# Reading substitutions at a tetratricopeptide repeat interface

The binder covers a largely helical surface of a Rhizobium tetratricopeptide repeat protein, where exposed aromatic side chains lie among arginines. The starting design, a 93-residue minibinder, meets it with helices 1, 2 and 6 and the loop after helix 1.

Target: MGRPERGLAAAQIALRINPRHPSWYNYYLSRILFQLGRYSEAAVLLEQRTFDSPIRHPRDMAWRAAAYGHLGRIEEANECGDVFVQAVRTLWIGDPAAGPAEYVDWLVDVSYLREPRDVERLRAGLRLAGLPA

Starting binder: GKTRAERQAEELAELVEELEFDDGEIVAAIADVLEEFETNDEAYEFLDEFVEELDNPAVRKAAEVFRDDPELLSDVRELGGPFYSPEIVRRIQ

Every structure and binding verdict here comes from computation, not measurement. Each variant is built from and compared with the reference, the best design so far. Residues belong to the binder unless marked as the target's.

## 1. L19D+E20S

Problem: What does L19D+E20S do at the end of helix 1?

Solution: Predicted binding is about unchanged, so the reference stays. D19 gives up leucine's contacts with target R6, A9 and I13 but forms a salt bridge with target R16, perhaps in compensation. S20 keeps the backbone hydrogen bond to target R114.

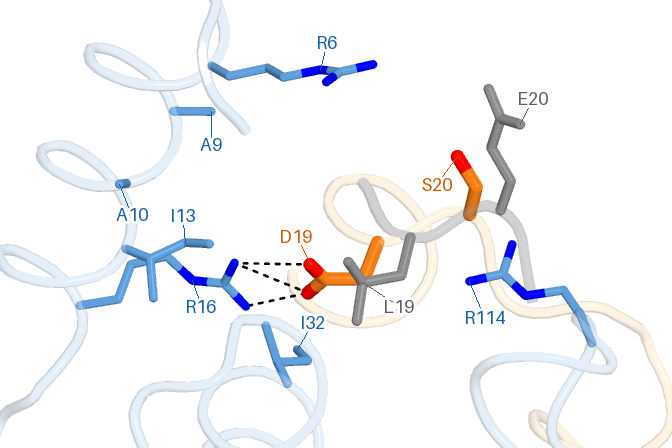
L19D+E20S near target R6, I13, R16 and R114, with old side chains gray, new ones orange and target residues blue. In every panel, a dashed line is a polar contact in that particular model; a bond that most other predictions lack is treated as absent in the text.

## 2. L19I+F21L

Problem: How does L19I+F21L fare in helix 1 and the loop?

Solution: It is a poorer predicted binder. I19 only grazes target G7 and I32, and L21 loses the ring's contact with target Y28. Staying hydrophobic apparently does not ensure a fit.

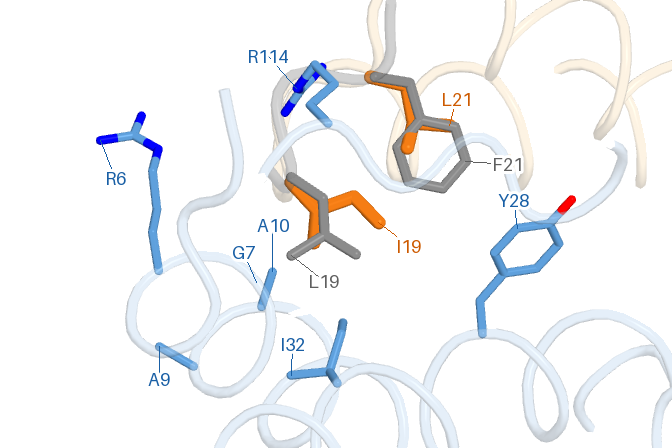
L19I+F21L near target Y28, I32 and R114.

## 3. L12Y+L19N

Problem: What if two helix 1 leucines change, as in L12Y+L19N?

Solution: A much poorer predicted binder results. Y12 still meets target W24, while N19 retains only a faint touch on target I32. Lost packing or tyrosine's bulk could be responsible.

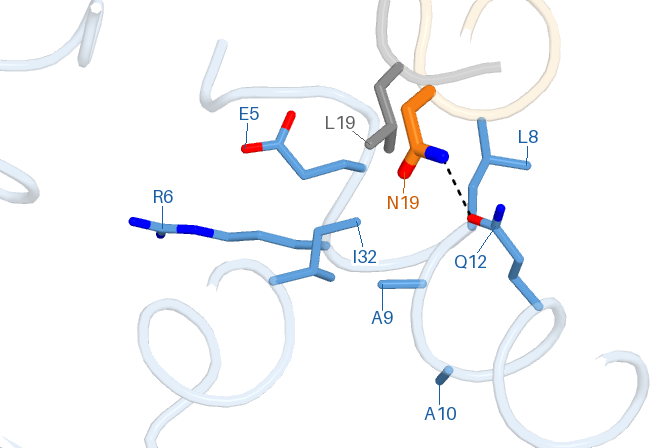
L19N near target R6, A9 and I32.

## 4. L19K+F21Y

Problem: How does L19K+F21Y compare?

Solution: This is a much poorer predicted binder. K19 shifts to target G7, bringing positive charge to an arginine-rich region. Y21, despite adding only a hydroxyl, scarcely reaches target Y28.

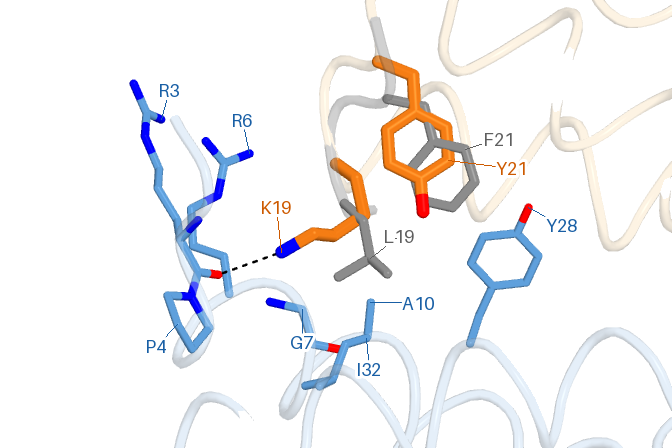
L19K+F21Y near target R6, G7 and Y28.

## 5. F66L+P86K

Problem: What happens with F66L+P86K, in helices 4 and 6?

Solution: The variant is a better predicted binder and becomes the reference. P86 touched target V110; K86 forms a salt bridge with target D109 and a backbone hydrogen bond to target Y112, which S85 now also bonds. Position 66 has no steady target contact either way, so lysine is the likelier cause, though it is not tested alone.

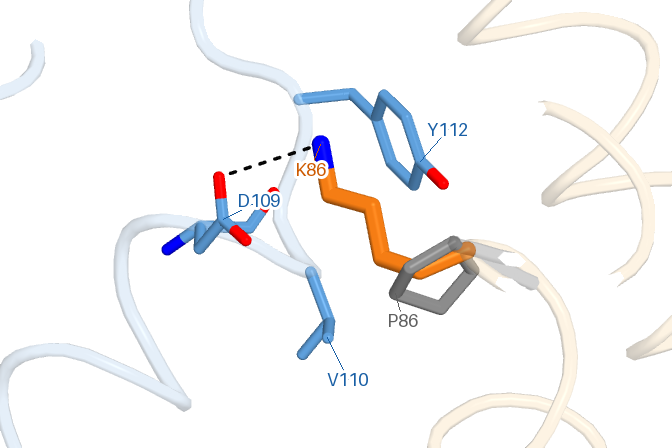
P86K near target D109, V110 and Y112.

## 6. E20A+E25Y

Problem: What follows from E20A+E25Y, in the loop and helix 2?

Solution: The pair makes a poorer predicted binder. The salt bridges from E20 to target R6 and from E25 to target R114 disappear. Y25 reaches target Y28, R31 and Y112, apparently without making up the loss.

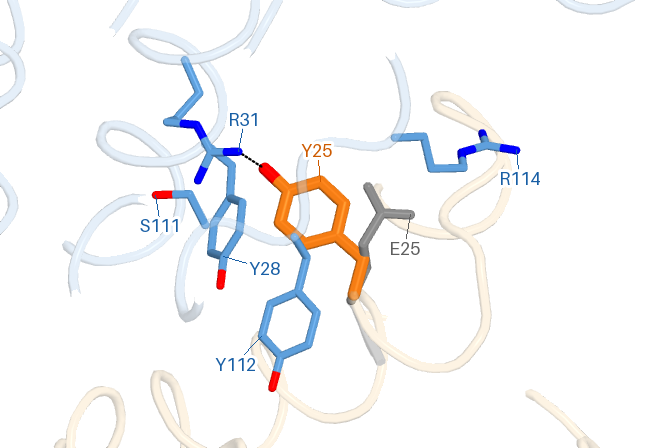
E25Y near target Y28, R31, Y112 and R114.

## 7. P82L+S85R

Problem: How does helix 6 respond to P82L+S85R?

Solution: The design becomes a poorer predicted binder. L82 keeps proline's partners and adds target V110. R85, however, loses the hydrogen bond to target Y112 and sits near target R59, where repulsion is plausible.

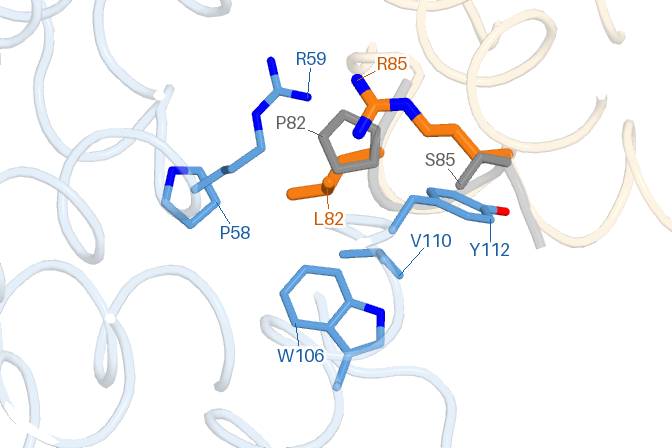
P82L+S85R near target R59, W106 and Y112.

## 8. E11D+A28F

Problem: What is the effect of E11D+A28F, in helices 1 and 2?

Solution: It gives a poorer predicted binder. The shorter D11 keeps target W24 but loses target P22. F28 adds target V110, yet S85's hydrogen bond to target Y112 disappears, possibly through crowding.

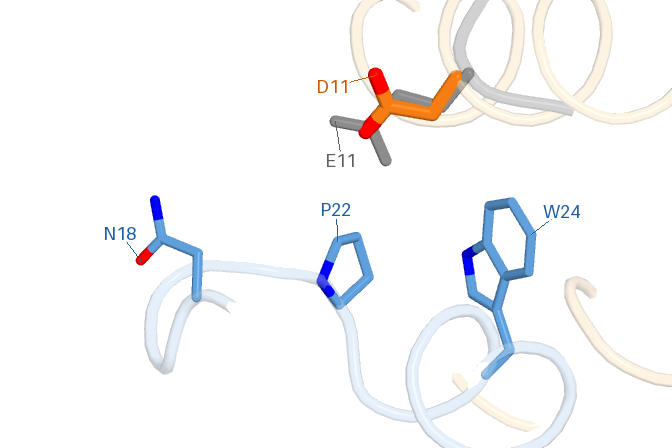
E11D near target P22 and W24.

## 9. Q8W+F21L

Problem: Where does Q8W+F21L leave the design?

Solution: It is a much poorer predicted binder. W8, in helix 1, lies against target P22 and W24 without glutamine's hydrogen bond to the latter. L21 again misses target Y28.

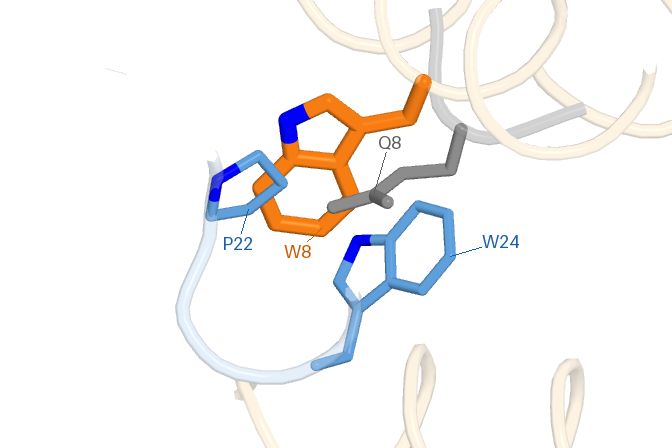
Q8W near target P22 and W24.

## 10. L15G+D22Y

Problem: What does L15G+D22Y do in helix 1 and the loop?

Solution: It yields a much poorer predicted binder, in a different pose. L15's contacts with target Y25 and Y28 vanish, as does D22's salt bridge to target R114. Neither replacement holds the target steadily, and glycine may also loosen the helix.

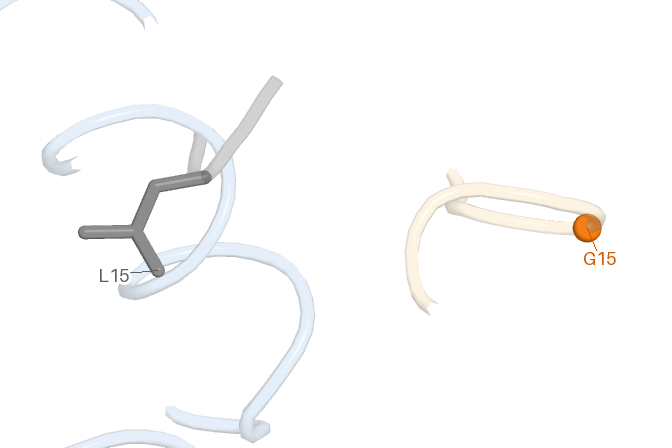
L15G, with the old binder laid onto the new pose and no target residue close enough to draw.

## 11. L15E+F21W

Problem: How does L15E+F21W perform?

Solution: This too is a much poorer predicted binder. E15 only brushes target W24 and Y25, and both substituted positions lose target Y28. A charge probably suits this aromatic patch badly, and tryptophan may be too large.

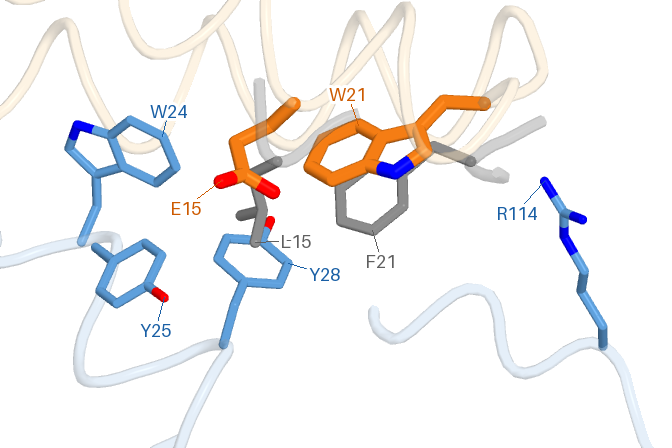
L15E+F21W near target W24, Y25, Y28 and R114.

## 12. E11F+A28N

Problem: What comes of E11F+A28N?

Solution: The result is a poorer predicted binder. F11 adds target Y25, N28 keeps target Y112, and E20 loses its salt bridge to target R6. The contacts offer no clear explanation.

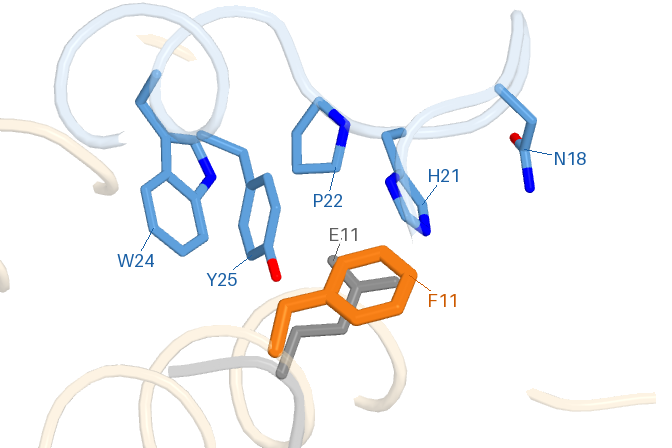
E11F near target P22, W24 and Y25.

## 13. L19Y+E36K

Problem: How does L19Y+E36K, in helices 1 and 2, compare?

Solution: It proves a poorer predicted binder. Y19 keeps target I32 and adds target I13, but K36 loses glutamate's contact with target W24. L15 also leaves target Y28, so weaker aromatic coverage may matter.

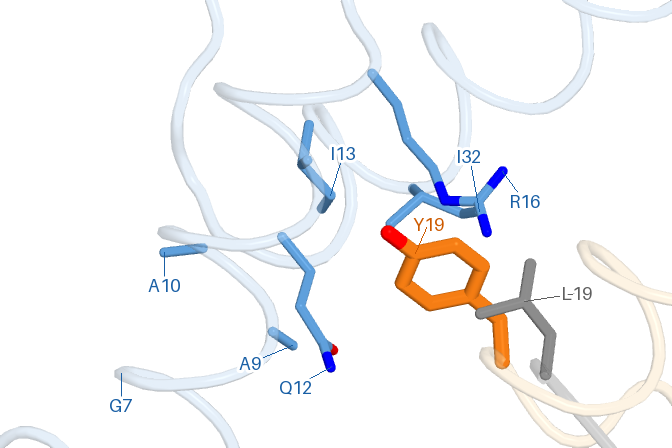
L19Y near target I13, R16 and I32.

## 14. L19Q+E25Q

Problem: What do the glutamines of L19Q+E25Q do?

Solution: They make a better predicted binder, which becomes the reference. Q19 preserves contact with target I32. Q25 stays against target R114 but trades the salt bridge for a hydrogen bond to target Y112's backbone. An amide can donate such a bond where a carboxylate cannot, which may help, although neither substitution is isolated.

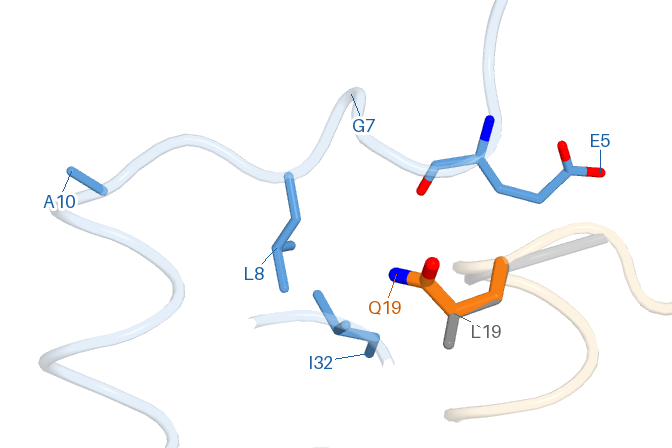
L19Q near target G7, A10 and I32.

## 15. Q8T+S85T

Problem: What do the threonines of Q8T+S85T do?

Solution: They produce a poorer predicted binder. T8 and T85 touch target W24 and Y112 respectively, but without the earlier hydrogen bonds. K86 also loses its hydrogen bonds to target D109 and Y112.

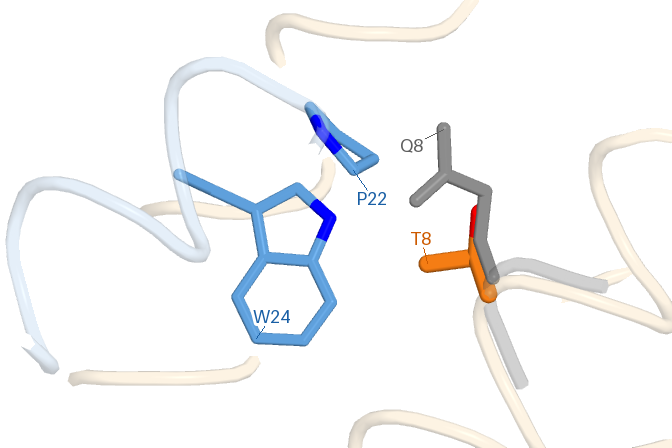
Q8T near target P22 and W24.

## 16. P82A+S85T

Problem: What happens in helix 6 with P82A+S85T?

Solution: This variant is a poorer predicted binder. A82 keeps target R59 and W106, while the same hydrogen bonds at positions 85 and 86 disappear. Threonine's extra methyl may disturb their geometry.

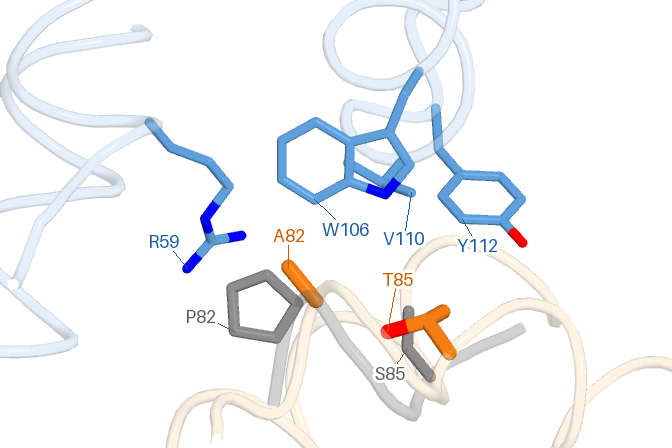
P82A+S85T near target R59, W106 and Y112.

## 17. E11L+P82A

Problem: How does E11L+P82A fare?

Solution: It is a comparable predicted binder, and the reference stays. L11 adds target Y25, and A82 keeps proline's partners. Unless the effects cancel, both are tolerated, pointing to S85T as the problem in variant 16.

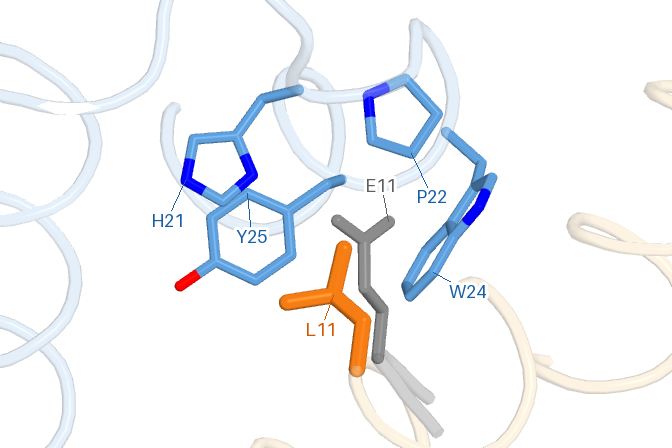
E11L near target P22, W24 and Y25.

## What the target wants

The best design is variant 14, carrying L19Q+E25Q+F66L+P86K. It is a much better predicted binder than the start, with a confidently modelled interface.

Final binder: GKTRAERQAEELAELVEEQEFDDGQIVAAIADVLEEFETNDEAYEFLDEFVEELDNPAVRKAAEVLRDDPELLSDVRELGGPFYSKEIVRRIQ

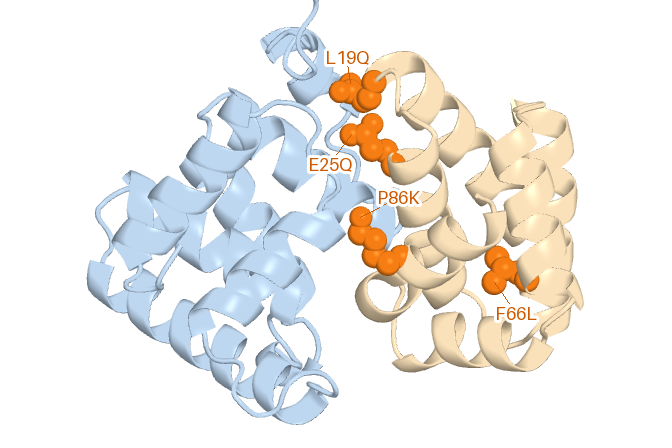
The final complex, target pale blue and binder pale orange, with side chains that differ from the start as orange spheres.

The predictions favor covering the target's aromatics with well-fitted side chains. Target Y28 takes leucine at 15 and phenylalanine at 21, with D32 bonding to it and pairing with target R59. Target W24 takes hydrogen bonds from Q8 and E36, and nonpolar contact from L12 and V33. P82 and F83 cover target W106, though alanine appears acceptable at 82.

Around target Y112, they favor small A28 and the hydrogen-bonding Q25, S85 and K86, with the lysine also pairing with target D109. Acidic E18 and E20 suit the target's arginines, and Q19 maintains contact with target I32.

Because the substitutions come in pairs, individual preferences remain inferences. The predictions argue against replacing L15 or F21, enlarging A28 or S85, giving up Q8's hydrogen bond, and placing positive charge near target arginines.